# Exploring a nanobody interface on an archaeal cupin

An arginine stands on a strand of the target, an archaeal cupin type-2 domain-containing protein. It shares the binding site with a glutamate, several aliphatic side chains and loops containing glycine and proline.

Target sequence: MLGMIVKHLSEVVPERDGDFTRWYLSRADRGHSLAVRYVELTGIVPPHTHDVEETIFYIEGKGLARVGGKEVRVKPGTMVVVPPGTVHSSIREGLEPLRYLAIFVGSPDL

Starting nanobody: EVQLVESGGGLVQPGRSLTLSCAASGFTFDPHFEGWYRQAPGKQRELVAAIYKDLTSYIDSVRGRFTISRDNAKNSIYLQMNSLRPEDTALYYCARNEYDENTGKDYWYWGQGTQVTVSS

Here is the predicted structure of the unmutated complex.
């Protein structure tokens, strides 16, 4: 059943998908309440949606996030909440990857 | 409703330059996400450059060689492509995402594409 989850990034094999590299720290599809990913973005996230709420906490890099009709410049320490079904996008600014935690209430896929 | 028409593609030798243009009509107001996508034979379509207001961003493989820009008076975006390489060969699409505050939904508009071929 569900119990304590302890993971270090070095213990997780990341999955690369285009401009994304994702470390799956927790998956809501296994009975946990939250899906948690560490993400490294080396490019551009075009506008998209998903049915679950997402919280993004930026750790490194700079860019612009747009959530619905609102925009915010993001930097280390910025937190953004994306409501369910809300179109959102982000653009990396400069040469450093954007690095962040993505936390979903429920499963964002599957 | 927005319509997008690309132009400026062609056949060029490696190291040369091209400028792609994308004219939009039926434009509604407010800032929008706009970008250039490309699709090479046998590959998935990928975003290569994006612009929102005065912010631009690029994927790493084109950074420093490609420049996206917007001319609001002509309702157009451009992609200046310098130092072209064979791997830049693709059908290039202009894309625009419009967010409708009334419905809370977004709408994607795509051009038909303009071919860029870089061959020695």
């Amino acid at each position: 059943m569900l119990g304590m989850i302890v993971k270090h990034l070095s213990e997780v094999v990341p999955e690369r998908d285009g401009d994304f590299t994702r470390w799956y720290l927790s998956r809501a599809d296994r009975g946990h309440s939250l899906a948690v990913r560490y993400v490294e973005l080396t490019g551009i996230v075009p506008p998209h949606t998903h049915d679950v709420e997402e919280t993004i906490f930026y750790i490194e890099g700079k860019g612009l996030a747009r959530v619905g009709g609102k925009e915010v410049r993001v930097k280390p320490g910025t937190m953004v909440v994306v409501p369910p079904g809300t179109v959102h996008s982000s653009i990396r600014e400069g040469l450093e990857p954007l690095r962040y935690l993505a936390i979903f209430v429920g499963s964002p896929d599957l | 409703e927005v319509q997008l028409v690309e132009s400026g593609g062609g056949l060029v030798q490696p190291g040369r330059s091209l400028t792609l243009s994308c004219a939009a009509s039926g434009f509604t107001f407010d800032p929008h996400f706009e970008g250039w996508y490309r699709q090479a034979p046998g590959k998935q379509r990928e975003l290569v450059a994006a612009i929102y207001k005065d912010l631009t961003s690029y994927i790493d493989s084109v950074r420093g060689r490609f420049t996206i820009s917007r001319d609001n008076a002509k309702n157009s975006i451009y992609l200046q492509m310098n130092s072209l390489r064979p791997e830049d060969t693709a059908l290039y699409y202009c894309a625009r995402n419009e967010y409708d505050e009334n419905t809370g939904k977004d709408y994607w508009y795509w051009g038909q594409g303009t071919q860029v071929t870089v061959s020695s």

Residues are numbered sequentially along each chain, not by an antibody scheme. All structures and effects on binding here are a prediction model's presumably sensible guesses, not measurements.

That arginine is the target's R66. At the start, the binder's Y52 hydrogen-bonds to it and to target E71, while binder F33 rests against target I44, P46 and P47. Each step makes replacements in the working design, the best nanobody so far, and is judged against it.

## Step 1: L55I + S57F + Y99L

In CDR2, L55 touches target L64, while S57 meets target I44 and I91 and hydrogen-bonds to the R92 backbone. In CDR3, Y99 covers target G68, G69 and V87.

By the model, this variant is less likely to bind, so the starting design stays. No reliable arrangement of the complex emerges, and the blame cannot be assigned to one replacement.

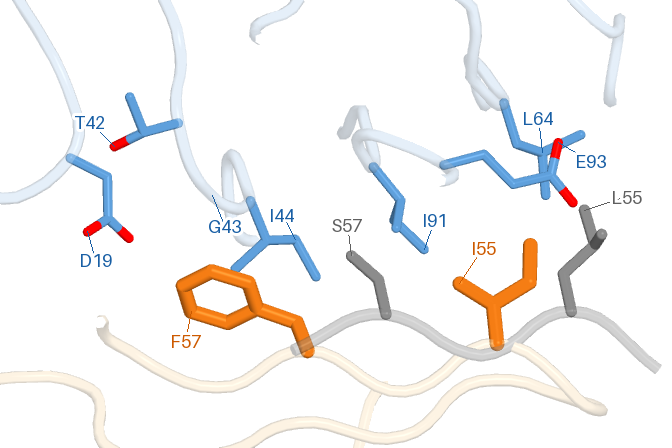
S57F and L55I near target I44, L64 and I91, with old side chains gray, new ones orange and target residues blue. The close-ups each come from a single predicted structure, whose polar contacts are dashed; the text goes by what most predictions agree on, which may be fewer bonds.

## Step 2: S57Q

Here the serine beside target I44, I91 and R92 becomes glutamine.

The model finds binding more likely, and S57Q enters the working design. Glutamine keeps the serine's contacts, leans on target R92 and adds a hydrogen bond to the G94 backbone. Its longer reach probably brings a neutral polar group to backbone atoms that serine misses.

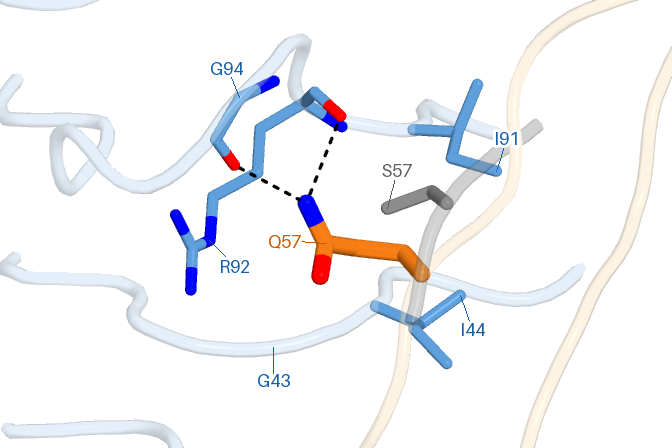
S57Q among target I44, I91, R92 and G94.

## Step 3: N97D

N97 in CDR3 lies against target P47. Aspartate has nearly the same shape but carries a negative charge.

Predicted binding becomes far less likely, and N97 stays. The model cannot place the variant with confidence. A plausible cost is stripping water from a carboxylate beside proline, which offers no compensating charge.

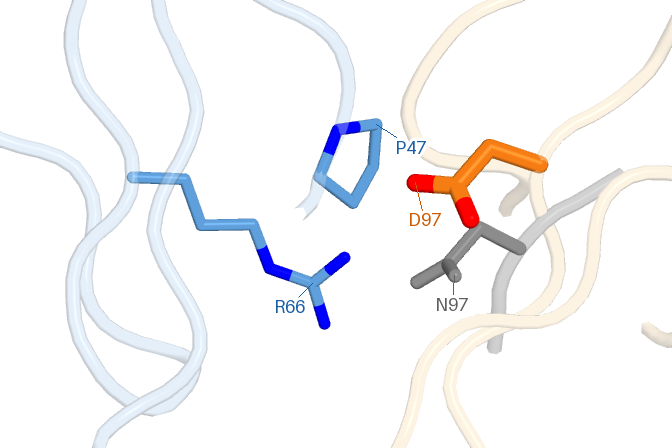
N97D with target P47 and R66.

## Step 4: D106Y

D106, also in CDR3, touches target V87.

With tyrosine there, the nanobody is much less likely to bind, by the model, so aspartate is retained. There is no dependable complex to inspect, and the old contact does not explain the loss.

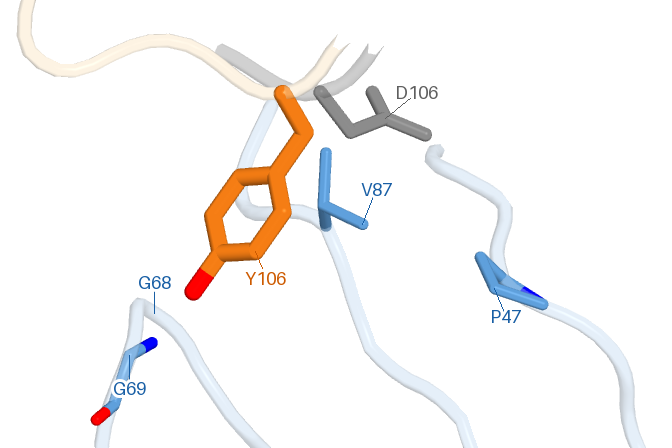
D106Y near target G68, G69 and V87.

## Step 5: K53W + Q57E + W108V

K53 in CDR2 touches target L64 and forms a salt bridge with E71. Binder Q57 bonds to the target backbone at R92 and G94, and W108 in CDR3 rests on target P47.

The model rates the combination far less likely to bind, and it is dropped. Its placement is uncertain. Removing lysine's charge, making position 57 acidic or shrinking the tryptophan could each contribute.

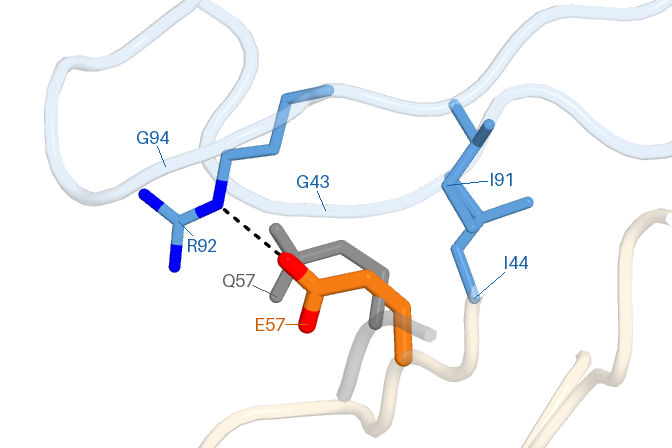
Q57E beside target I44, I91, R92 and G94.

## Step 6: F33R

The ring of F33 in CDR1 sits against target I44, P46 and P47.

Arginine sharply lowers the modelled chance of binding, so F33 remains. No convincing binding geometry appears, probably because a flexible, charged side chain is a poor cover for this nonpolar patch.

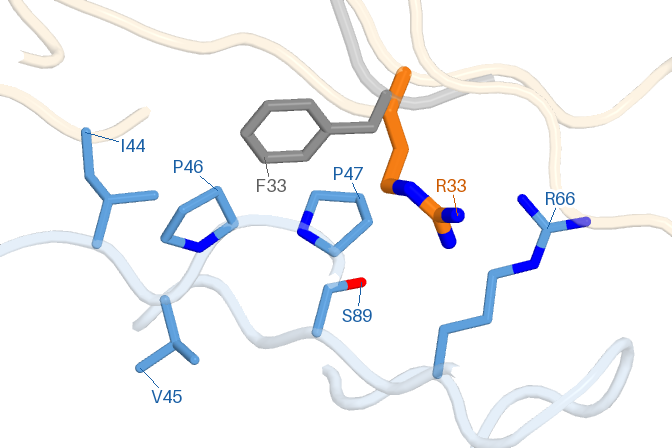
F33R laid onto the working design's pose, near target I44, P46 and P47.

## Step 7: K53R + L55V + D106Y

Binder K53 pairs with target E71, binder L55 touches target L64 and I91, and binder D106 meets target V87.

This set is predicted to be far less likely to bind and is discarded. The model finds no trustworthy pose. D106Y was damaging alone and may suffice to explain this, leaving the other replacements unjudged.

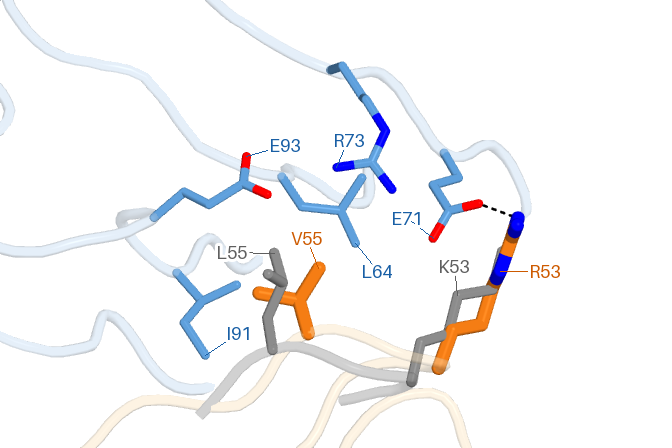
L55V and K53R near target L64, E71 and I91.

## Step 8: Q57F

Q57 lies along target I44, I91 and R92, hydrogen-bonding to the backbone of R92 and G94.

Binding is much less likely with phenylalanine, according to the model, and the working design is unchanged. The complex is unresolved, but the ring cannot make glutamine's side-chain hydrogen bonds and may be too bulky.

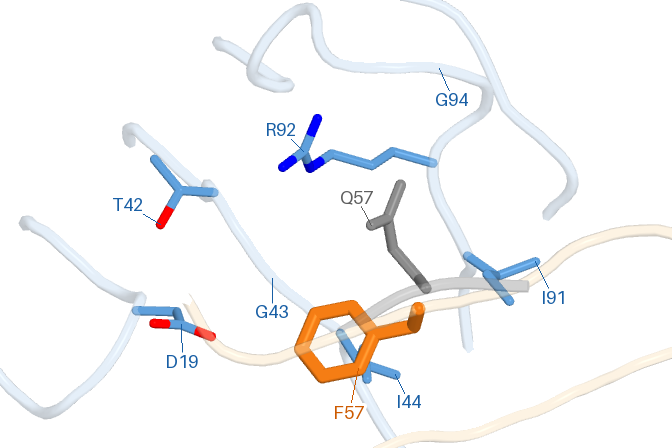
Q57F overlaid on the working design's pose, with target I44, I91, R92 and G94.

## Step 9: L55V + Q57S + Y99W

L55 contacts target L64 and I91, binder Q57 bonds to the target backbone at R92 and G94, and binder Y99 covers target G68, G69 and V87.

By the model, the variant is far more likely to bind, and all three replacements are carried forward.

The nanobody shifts on the target. Its V55 now touches target G43, I44 and I91, and its W99 lies against target R66 and G69. Its S57 nestles by target G43 and I44, hydrogen-bonding to D19 and the I44 backbone.

Elsewhere, the binder's Y58 backbone bonds to target D19, and binder D60 forms a salt bridge with target R16, although binder R63 brings a like charge near that arginine. Binder L47 and A50 lose their packing against target I44, and the binder's P31 backbone loses a hydrogen bond to target R66.

Serine trailed glutamine in step 2, so its value seems to depend on its surroundings. The new pose probably underlies the gain, but no single replacement can claim it.

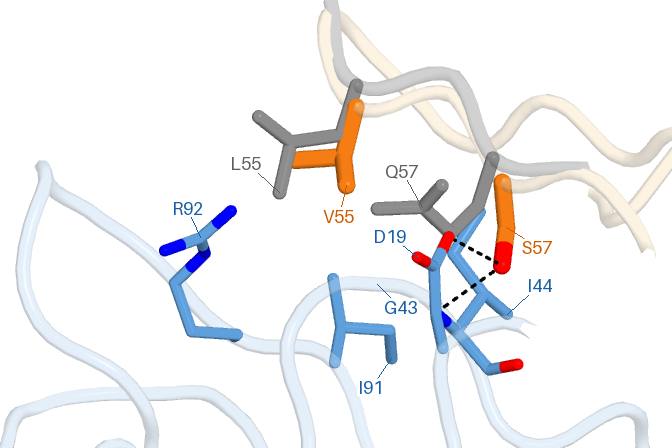
Q57S and L55V near target D19, I44 and I91, with the previous binder laid onto the new pose.

## Step 10: W99E

W99 rests against target R66 and G69.

Glutamate makes binding more likely in the model and joins the working design. It forms a salt bridge with target R66, bonds to the G69 backbone and touches G69 and V87. Binder E101 also reaches target G69. Pairing with the arginine's charge appears more useful than laying a ring against it.

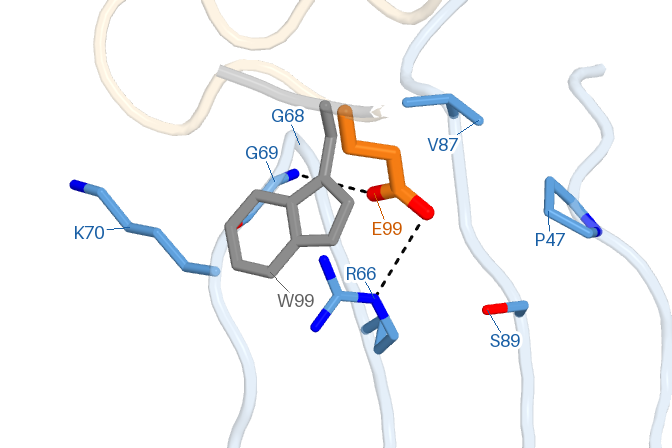
W99E with target R66, G69 and V87.

## Step 11: W108M

W108 presses against target P47.

The methionine variant is far less likely to bind, by the model, so tryptophan stays. Methionine still touches that proline, but binder Y52 loses its hold on target R66, and binder E99 its bond to target G69. New contacts, from binder H32 to target R66 and binder A50 to target I44, apparently do not compensate. The broad ring may steady the surrounding interface.

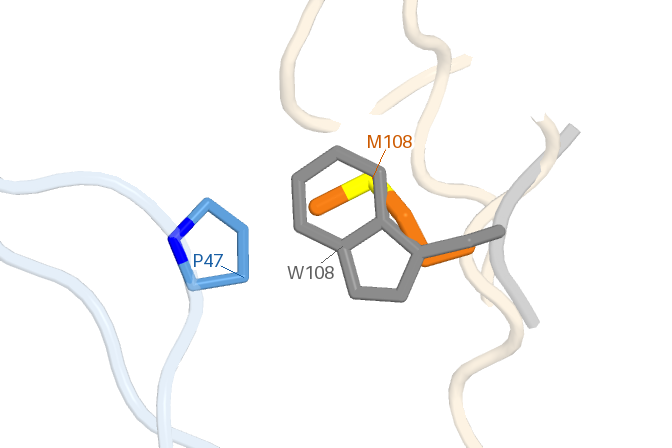
W108M beside target P47.

## Step 12: S57F

S57 now sits by target G43 and I44, bonded to D19 and the I44 backbone.

The predicted likelihood of binding falls steeply, and serine is kept. As with every phenylalanine tried here, the model settles on no clear pose. Crowding and loss of the hydroxyl are likely causes.

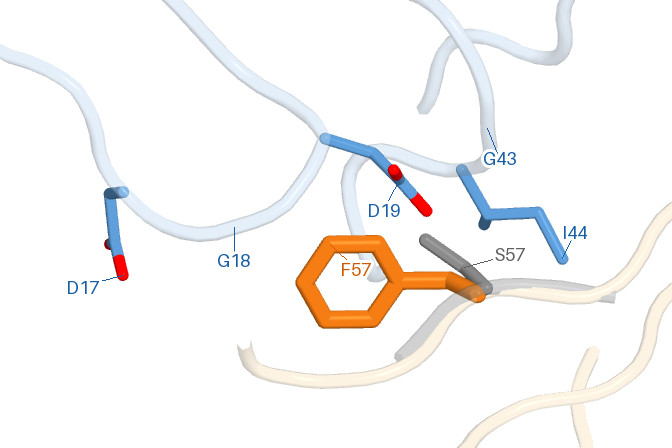
S57F superimposed on the working design's pose, near target D19, G43 and I44.

## Step 13: K53R

K53 forms a salt bridge with target E71.

The model considers the arginine variant about as likely to bind, and the working design keeps lysine. Arginine makes the same bridge, suggesting that charge matters more here than exact shape.

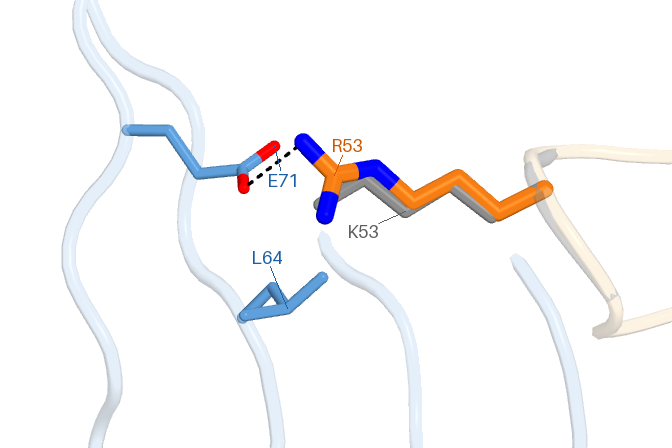
K53R with target L64 and E71.

## Step 14: E99Y + E101T + D106Y

In CDR3, E99 pairs with target R66 and bonds to the G69 backbone. Binder E101 touches target G69, and binder D106 touches target V87.

Together these replacements make modelled binding far less likely, and none is kept. Binder Y99 touches target G68 and G69 without the salt bridge, and binder T101 finds no lasting partner. Binder Y106 covers target G68, G69 and V87 and bonds to the G69 backbone. The lost charge pair may outweigh that packing, though D106Y also hurt alone in step 4.

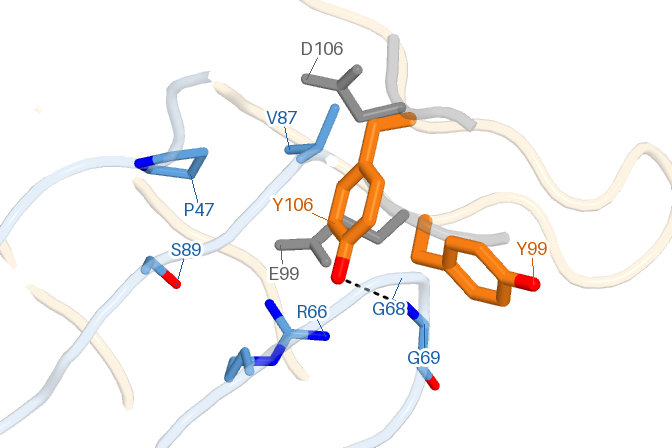
E99Y and D106Y near target R66, G68, G69 and V87.

## Step 15: S57K

S57 hydrogen-bonds to target D19 and the I44 backbone.

Lysine leaves the nanobody much less likely to bind, by the model, so serine remains. The lysine does form a salt bridge with target D19 and touches I44 and P46, and some packing appears elsewhere. However, serine's hydrogen bonds vanish, as do those from the binder's Y58 backbone to target D19 and from binder Y52 to target R66. The long side chain probably disturbs more than its charge repays.

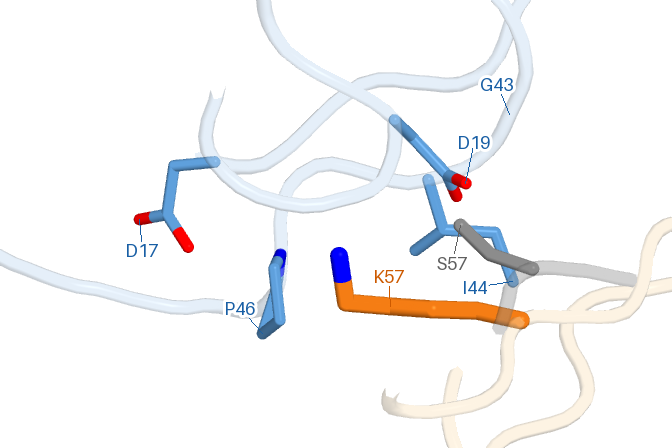
S57K among target D19, I44 and P46.

## Step 16: A50Y + Y52H + N97L

In CDR2, A50 only grazes target I44, while Y52 bonds to target R66 and E71 and lies against R66 and I91. Binder N97 touches target P47.

The prediction is that binding becomes far less likely, and the set is rejected. Without a credible complex, crowding at position 50, shorter reach at 52 and lost polarity at 97 cannot be told apart.

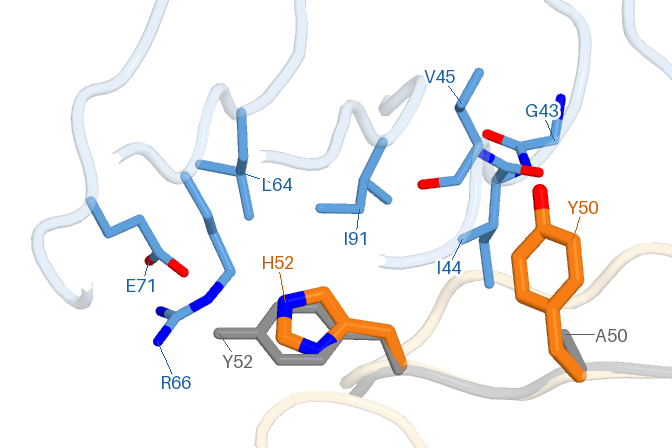
Y52H and A50Y laid onto the working design's pose, near target I44, R66, E71 and I91.

## The resulting design

The best design is the one from step 10. It differs from the start by L55V + Y99E, since position 57 has returned to serine. By the model, it is far more likely to bind than the starting nanobody, and its interface is predicted with confidence.

Final nanobody: EVQLVESGGGLVQPGRSLTLSCAASGFTFDPHFEGWYRQAPGKQRELVAAIYKDVTSYIDSVRGRFTISRDNAKNSIYLQMNSLRPEDTALYYCARNEEDENTGKDYWYWGQGTQVTVSS

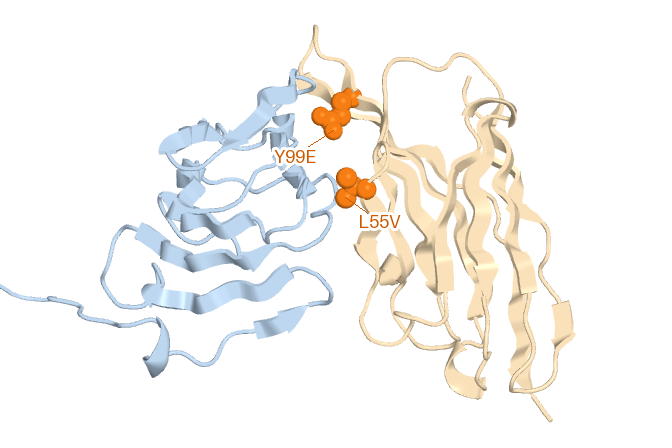
The whole final complex, with the target pale blue, the binder pale orange and the L55V and Y99E side chains as orange spheres.

## What this target wants

The predictions favor polar partners for the target's R66 and E71. On the binder, that means glutamate at 99 for the arginine, lysine or arginine at 53 for the glutamate, and tyrosine at 52 bonding to both.

They also favor uncharged cover for the target's I44, P46, P47 and I91, supplied by the binder's aromatic F33 and W108, compact V55 and neutral N97. In the final pose, binder position 57 suits a small hydrogen-bonding serine, which reaches target D19 and the I44 backbone. Nearby, the binder's Y58 backbone engages target D19 and its D60 pairs with target R16.

The changes to avoid in the binder, by the model, are arginine at 33, aspartate at 97, phenylalanine or lysine at 57, tyrosine at 106 and a smaller aliphatic side chain at 108. A new contact is most promising when the hydrogen bonds around it survive.